# Binder design against Halomonas superoxide dismutase

Target, superoxide dismutase from *Halomonas*: MTLMAFELPALPYDRNALEPHLSAEALNHHYGRIHRSHVTALNALVEGTALRGKSLEEILNVSFGRTFAQAAEVWNHAFYWHCLTPKGDGEPTGALADALNRAFGDISTFQQAFHVSAMNNESAGWTWLLRSGNDSVEILNTGHGDTPIAHGRVPLLAFDVHEHAYAVDYGDSRRCYLESLWKVINWDFIAQSFTTP

Starting minibinder: MNVFSNFEDDMQYQIEKFEKFRKRPPPTEKDDYEALQFYLHMLRRLLGSLLLLLEYPDDPHAEEKIKQVIELYKAVAEEVKRIIKRIKRRR

Structure prediction before any mutation:
Amino acid sequence: MTLMAFELPALPYDRNALEPHLSAEALNHHYGRIHRSHVTALNALVEGTALRGKSLEEILNVSFGRTFAQAAEVWNHAFYWHCLTPKGDGEPTGALADALNRAFGDISTFQQAFHVSAMNNESAGWTWLLRSGNDSVEILNTGHGDTPIAHGRVPLLAFDVHEHAYAVDYGDSRRCYLESLWKVINWDFIAQSFTTP
Amino acid sequence: MNVFSNFEDDMQYQIEKFEKFRKRPPPTEKDDYEALQFYLHMLRRLLGSLLLLLEYPDDPHAEEKIKQVIELYKAVAEEVKRIIKRIKRRR
């Protein structure tokens, strides 16, 4: 018997490692309260039910409503932390760079398109870079409580555009948050996700 | 044993998402393909939920829950049909 259904995963870095772009206070709130609250809510929803013991991906395939939404937010936040890194001043290379260049022309144009999409996500939610086929990419928005993996898509990068992601450090300025996030992007993780079968 | 801890809350949440999306302002031409994707993904979730309910016939009120999921599935499927018809007329 498993000890519990789901646990808050460890951050891949220390809470202050993304400063000055994301403060330790922001991570304490976003990871320590928001992500944790989704894990707690999902555990409460599965306890004593037919969902107990299923993996997160299995739950995403067989649930709907609020149960699905909580599972999606748990998955999305876990993925989001891996999209970020304290060593984030690199650029995409290899097959990922080739795909971005084919789709958008160059990395700067990709980043502008992603920024525009993220700003246009009017309902709080997520903006994604997705693998499209074997060698291409596309940008997609989802609202709160949705995730591309439940729809057979392969995420490469996620930006959380809920106000809870940026209010501590940036107040009302989603734009400043988005501009800062590029400084802490884990391009190696994205490239690994792009080439994983 | 219940399949879902609060089936009525799951249903209410899902119905609200469906109705909010259905009532949005008229779409631009590209919005029809995005709306089709939104509804098809909802149909997949409802089908998965239905199959799980069928695995647990001892769930209290399972028959009523199954009927409610089927009813929502039918409503979403009608929206898919309407969108497909509109897309075909634009071609």
């Amino acid at each position: 018997m498993t000890l519990m259904a789901f646990e808050l995963p460890a951050l891949p870095y220390d809470r202050n490692a993304l400063e000055p772009h994301l403060s330790a206070e922001a991570l304490n709130h976003h990871y320590g309260r928001i992500h944790r609250s989704h894990v707690t809510a999902l555990n409460a929803l599965v306890e004593g039910t037919a969902l107990r013991g299923k993996s997160l991906e299995e739950i995403l395939n067989v649930s709907f409503g609020r149960t699905f939404a909580q599972a999606a937010e748990v998955w999305n936040h876990a993925f989001y932390w891996h999209c970020l890194t304290p060593k984030g001043d690199g650029e995409p290379t290899g097959a990922l760079a080739d795909a971005l260049n084919r789709a958008f022309g160059d990395i700067s144009t990709f980043q502008q398109a992603f920024h525009v999409s993220a700003m246009n996500n009017e309902s709080a939610g997520w903006t994604w870079l997705l693998r499209s086929g074997n060698d291409s990419v596309e940008i997609l928005n989802t609202g709160h409580g949705d995730t591309p993996i439940a729809h057979g898509r392969v995420p490469l990068l996620a930006f959380d555009v809920h106000e809870h992601a940026y209010a501590v450090d940036y107040g009302d300025s989603r734009r400043c948050y988005l501009e800062s996030l590029w400084k802490v992007i884990n391009w190696d993780f994205i490239a690994q996700s792009f080439t994983t079968p | 044993m219940n399949v879902f801890s609060n089936f009525e809350d799951d249903m209410q949440y899902q119905i609200e998402k469906f109705e909010k999306f259905r009532k949005r302002p008229p779409p631009t031409e590209k919005d029809d393909y995005e709306a089709l994707q939104f509804y098809l993904h909802m149909l997949r979730r409802l089908l998965g939920s239905l199959l799980l309910l069928l695995e647990y016939p001892d769930d209290p009120h399972a028959e009523e829950k199954i009927k409610q999921v089927i009813e929502l599935y039918k409503a979403v499927a009608e929206e898919v049909k309407r969108i497909i018809k509109r897309i075909k007329r634009r071609r």

All structures here are computed, so every effect on binding is a prediction rather than a measurement.

## Design 1

With Phe7→Val, Lys17→Tyr and Ser49→Val in place, predicted binding falls far below that of the parent sequence, the best design so far. In the parent, Phe7 and Ser49 lie against target Phe64, while Ser49 and Lys17 hydrogen-bond to the target backbone at Val62 and His144, respectively. The variant cannot be placed reliably, so its contacts are unknown.

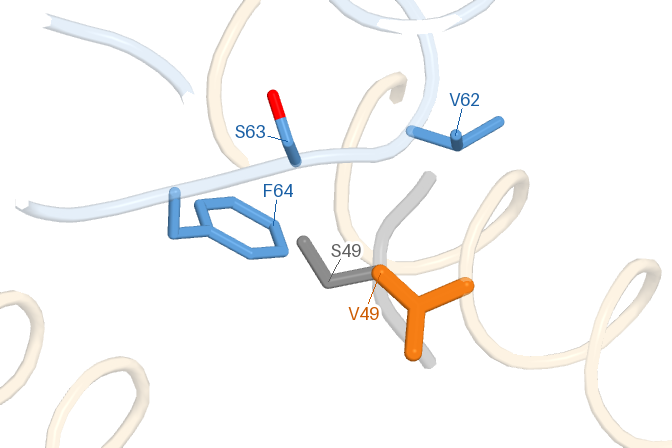
Ser49→Val beside target Val62, Ser63 and Phe64, with the old side chain gray, the new one orange and the target blue. These views use one predicted model apiece and draw its polar contacts as dashes; the text counts only contacts that most of the models share.

## Design 2

When Phe4→Leu, Leu46→His and Leu52→Ala are assessed, the binder is predicted to underperform the parent severely. The original residues form a hydrophobic cover: Phe4 over target Leu51, Ser63 and Phe64, Leu46 over Phe64, and Leu52 over Val62. No dependable complex emerges, plausibly because smaller or more polar side chains leave this surface poorly covered.

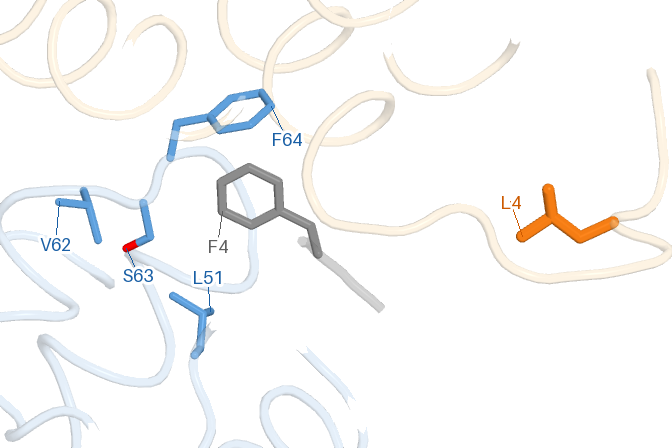
Phe4→Leu, superimposed on the parent's pose, near target Leu51, Val62, Ser63 and Phe64.

## Design 3

Should the binder carry Asp10→Ala and Tyr13→Met, its predicted affinity drops steeply. Asp10, in helix 1, hydrogen-bonds to the backbone of target Arg66 and Thr67 and to the Thr67 side chain; alanine retains only contact with Phe64. Tyr13 spans target Gly65, Arg66 and Ala69, whereas methionine reaches just Gly65. Binder Phe4 and Phe7 also leave Phe64, suggesting a wider loosening.

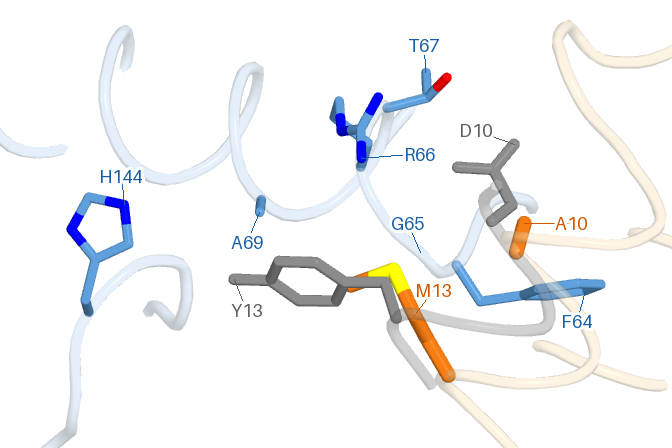
Asp10→Ala and Tyr13→Met beside target Phe64 through Thr67, Ala69 and His144.

## Design 4

Relative to the parent, Met11→Phe, Lys17→Arg and Ser49→Met make a much poorer binder in the prediction. Met11 and Ser49 both adjoin target Phe64, and Lys17 bonds to the target backbone at His144. Every replacement is larger, so crowding is possible, but the variant's placement is too uncertain to tell.

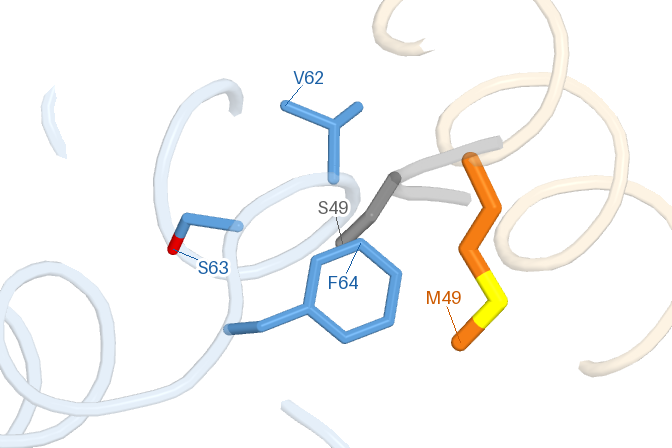
Ser49→Met near target Val62, Ser63 and Phe64.

## Design 5

The variant with Phe4→Leu and Tyr13→Arg is modeled as a badly compromised binder, with no trustworthy pose. It gives up the rings that rest on target Leu51 and Phe64 and along Gly65 and Arg66. Arginine at position 13 may also be repelled by target Arg66.

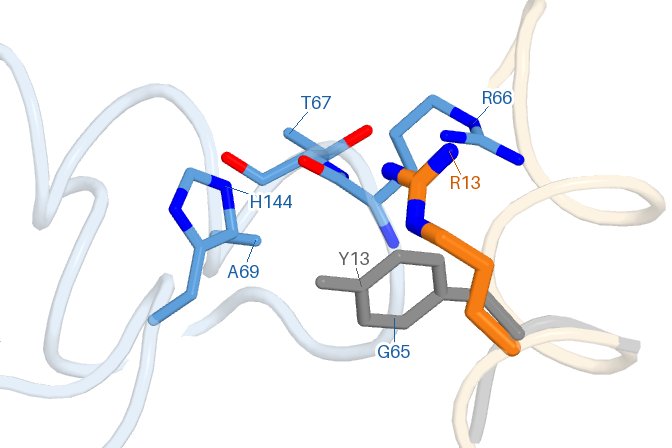
Tyr13→Arg, overlaid on the parent's pose, near target Gly65, Arg66, Thr67, Ala69 and His144.

## Design 6

With Ser5→Arg and Gln37→Phe in place, predicted binding rises. In the N-terminal loop, Ser5 bonds to the backbone of target Leu45; the longer arginine still touches Leu45 but bonds to the backbone at Ala44 and Glu47. In helix 2, Gln37 only grazes target Arg153, whereas phenylalanine lies against both His151 and Arg153, whose flat groups suit an aromatic ring. Either mutation could supply the gain, and both enter the parent sequence.

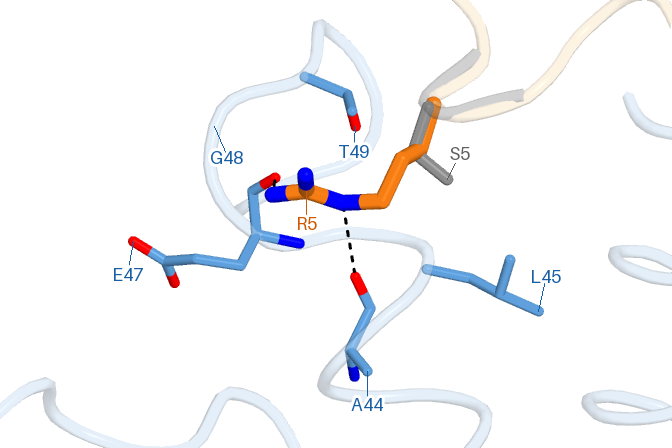
Ser5→Arg beside target Ala44, Leu45 and Glu47 through Thr49.

## Design 7

Tested with Asp10→Glu, Leu46→Met and Val69→Ala, the binder falls far short of the parent in predicted binding. Glutamate preserves the hydrogen bonds to target Arg66 and Thr67, although its extra length may strain the fit. Met46 loses leucine's packing on target Phe64, and binder Ala69, in helix 3, loses valine's faint contact there. Keeping the polar bonds thus appears insufficient.

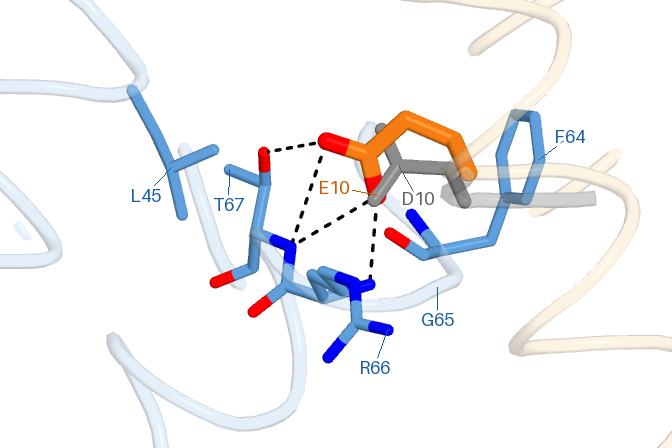
Asp10→Glu near target Leu45 and Phe64 through Thr67.

## Design 8

If the binder carries Arg44→Lys and Val69→Ala, its affinity is expected to fall. Binder Arg44 hydrogen-bonds to target Asn61 and the Ala150 backbone. Lysine keeps the charge but makes no lasting contact, perhaps because it lacks arginine's broad guanidinium group. Shrinking Val69 may also contribute, by weakening the binder's core or its marginal contact with target Phe64.

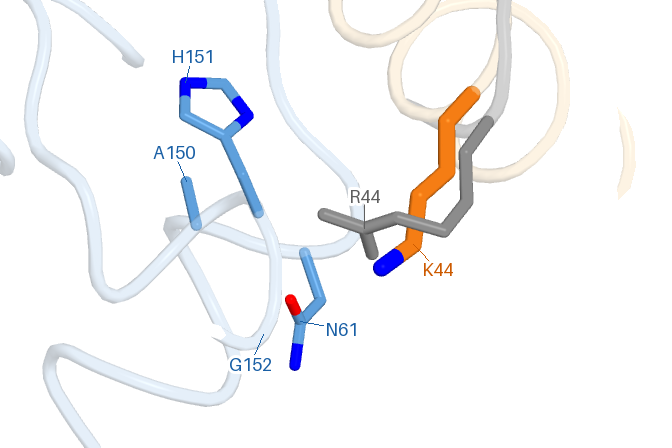
Arg44→Lys near target Asn61 and Ala150 through Gly152.

## Design 9

Compared with the parent, Phe4→Leu and Arg5→Lys give a far weaker predicted binder. Leucine merely brushes target Leu51, abandoning Ser63 and Phe64. Lysine keeps the backbone bond to target Glu47 but loses that to Ala44, and shifts from Leu45 to Thr49. The surrounding loop rearranges its contacts, and binder Ser49 loses its bond to target Val62.

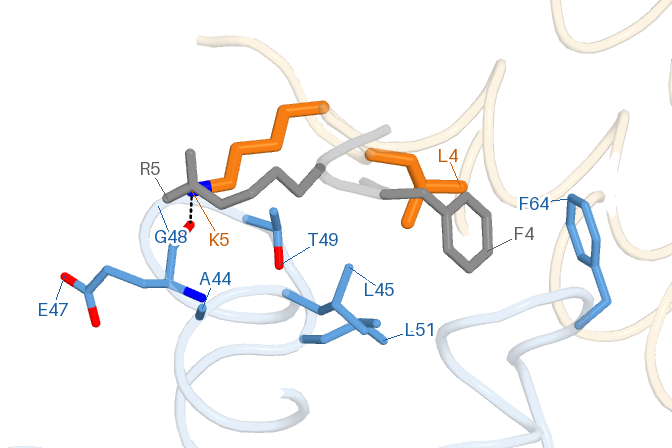
Phe4→Leu and Arg5→Lys near target Ala44, Leu45, Glu47, Thr49, Leu51 and Phe64.

## Design 10

The variant carrying Val3→Ile, Arg5→Lys and Leu46→Phe is predicted to bind about as well as the parent, which is retained. Val3 rests on target Ala50; isoleucine touches Thr49 and takes over binder Asn2's backbone bond to Ala50. Phe46 covers target Phe64 as leucine does, and Lys5 bonds to both target Ala44 and Glu47. Because lysine is tolerated here, Phe4→Leu is the likelier cause of the loss in Design 9.

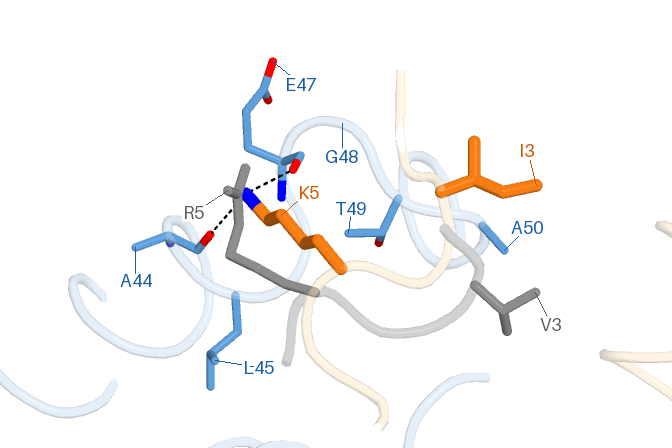
Val3→Ile and Arg5→Lys beside target Ala44, Leu45 and Glu47 through Ala50.

## Design 11

With Asp10→Gln and Val69→Glu in place, predicted binding falls sharply, and the pose is unresolved. Glutamine removes the carboxylate that bonds to target Arg66 and Thr67, while glutamate puts a charge into a hydrophobic position near target Phe64. Either could be disruptive.

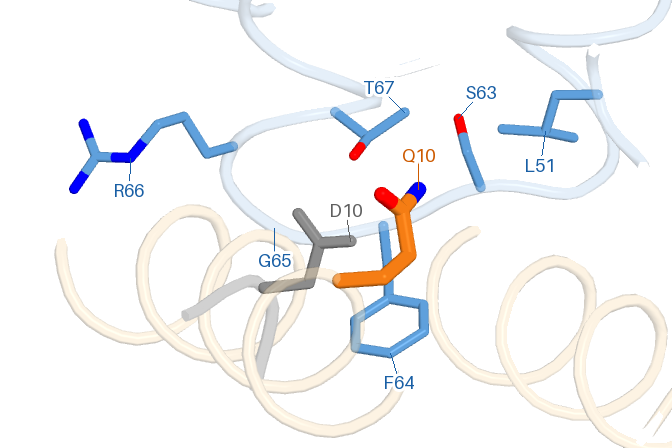
Asp10→Gln, superimposed on the parent's pose, near target Leu51 and Ser63 through Thr67.

## Design 12

Assessed with Glu34→Asp, His41→Ser and Ser49→Ala, the binder outperforms the parent in the prediction. Glu34 has no persistent partner, but aspartate touches target Leu140 and forms a salt bridge with Arg153. Ser41 trades histidine's hydrogen bonds to target His151 for one to the Ala150 backbone, while still touching His151. Ala49 gives up serine's bond to target Val62 but stays against Phe64.

Binder Lys30 also gains a bond to the backbone of target Ile139. The shorter side chains may let helix 2 settle more snugly, though their individual effects are unknown. All three mutations join the parent sequence.

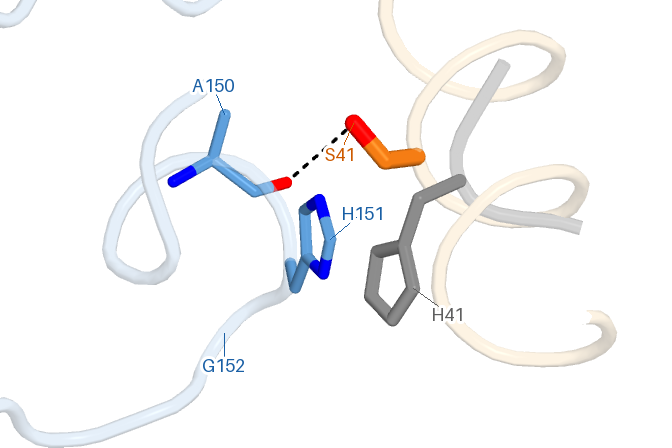
His41→Ser beside target Ala150, His151 and Gly152.

## Design 13

Should the binder carry Val3→Ala and Lys17→Gln, its predicted affinity holds roughly steady. Alanine only skims target Ala50, where valine packs, and glutamine drops the bond to target His144. Both contacts therefore seem dispensable. The parent is kept.

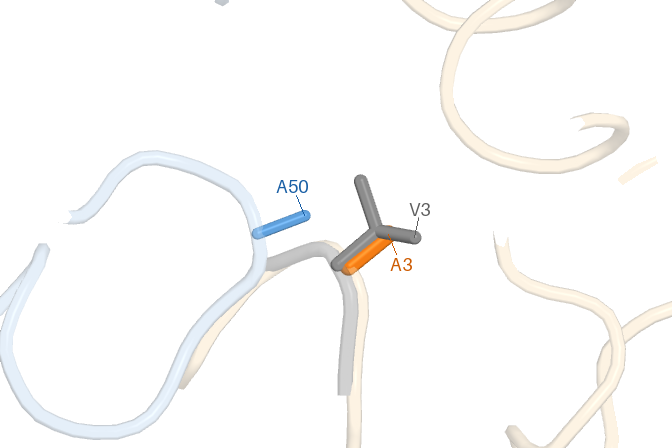
Val3→Ala beside target Ala50.

## Design 14

Relative to the parent, Val3→Leu and Arg45→Trp make the binder much poorer in the model, with no credible placement. Val3 contacts target Ala50, but its position has tolerated both isoleucine and alanine, so suspicion falls on Trp45. Arg45 lies along target Leu60, Asn61 and Phe68 and bonds to the Ser63 backbone, a path that a rigid indole may be unable to follow.

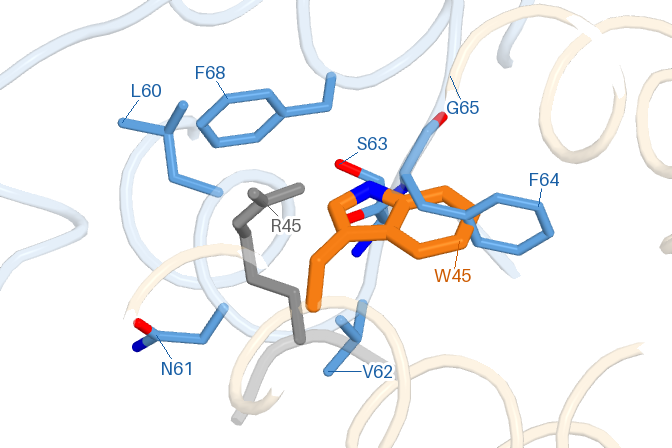
Arg45→Trp, overlaid on the parent's pose, near target Leu60 through Gly65 and Phe68.

## Design 15

The variant with Phe37→Tyr and Phe38→Tyr behaves much like the parent in predicted binding and is not adopted. Tyr37 keeps the ring contacts with target His151 and Arg153. Tyr38 packs against target Asp146, which phenylalanine only grazes. Neither hydroxyl gains a hydrogen bond to the target, which may explain the level result.

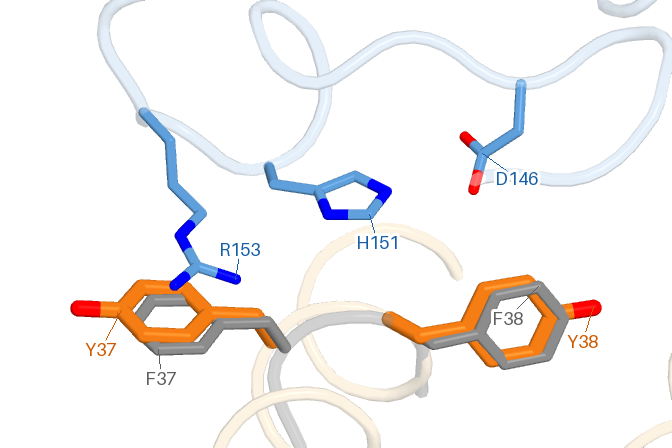
Phe37→Tyr and Phe38→Tyr near target Asp146, His151 and Arg153.

## Design 16

With Phe7→Arg, Asp10→Asn and Phe38→Val in place, predicted binding drops heavily. Arg7 loses the packing on target Phe64, and Asn10 loses the bonds to Arg66 and Thr67. Binder Asp9 takes over those bonds and Val38 packs against target His151, but the N-terminal loop loses contacts with target Ala50 and Leu51. This suggests that the binder has slipped out of register.

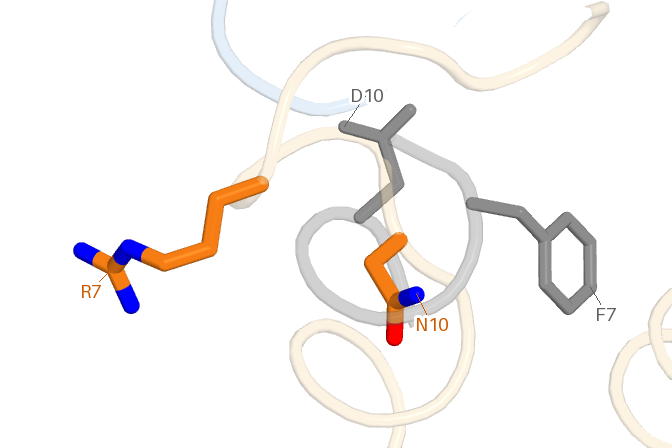
Asp10→Asn and Phe7→Arg, with the parent superimposed on the new pose and no target residue near enough to draw.

## The final design

Design 12 is the best overall, with a confidently modeled interface and better predicted binding than the start. It carries Ser5→Arg, Glu34→Asp, Gln37→Phe, His41→Ser and Ser49→Ala.

Final sequence: MNVFRNFEDDMQYQIEKFEKFRKRPPPTEKDDYDALFFYLSMLRRLLGALLLLLEYPDDPHAEEKIKQVIELYKAVAEEVKRIIKRIKRRR

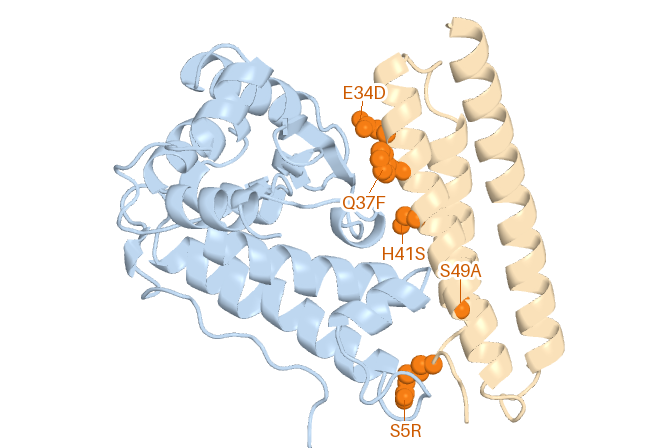
The final complex, with the target pale blue, the binder pale orange and the mutated side chains as orange spheres.

## What the target wants

The predictions favor hydrophobic cover around target Phe64, supplied by binder Phe4, Phe7, Met11 and leucine or phenylalanine at 46, with a small residue at 49. Beside this patch they favor Asp10 bonding to target Arg66 and Thr67, with Tyr13 alongside. Every design that replaces Phe4 or Asp10 fares far worse, although always with other mutations present.

Along helix 2, the models favor Asp34 opposite target Arg153, an aromatic ring at 37 against target His151 and Arg153, a compact Ser41, and arginines at 44 and 45 that reach the target backbone. Position 5 suits a long, basic hydrogen-bond donor, while positions 3 and 17 allow some variation.

The predictions argue against thinning the hydrophobic cover, placing charge within it, or adding bulk at 45 and 49. Even conservative substitutions at Asp10 and Arg44 appear risky.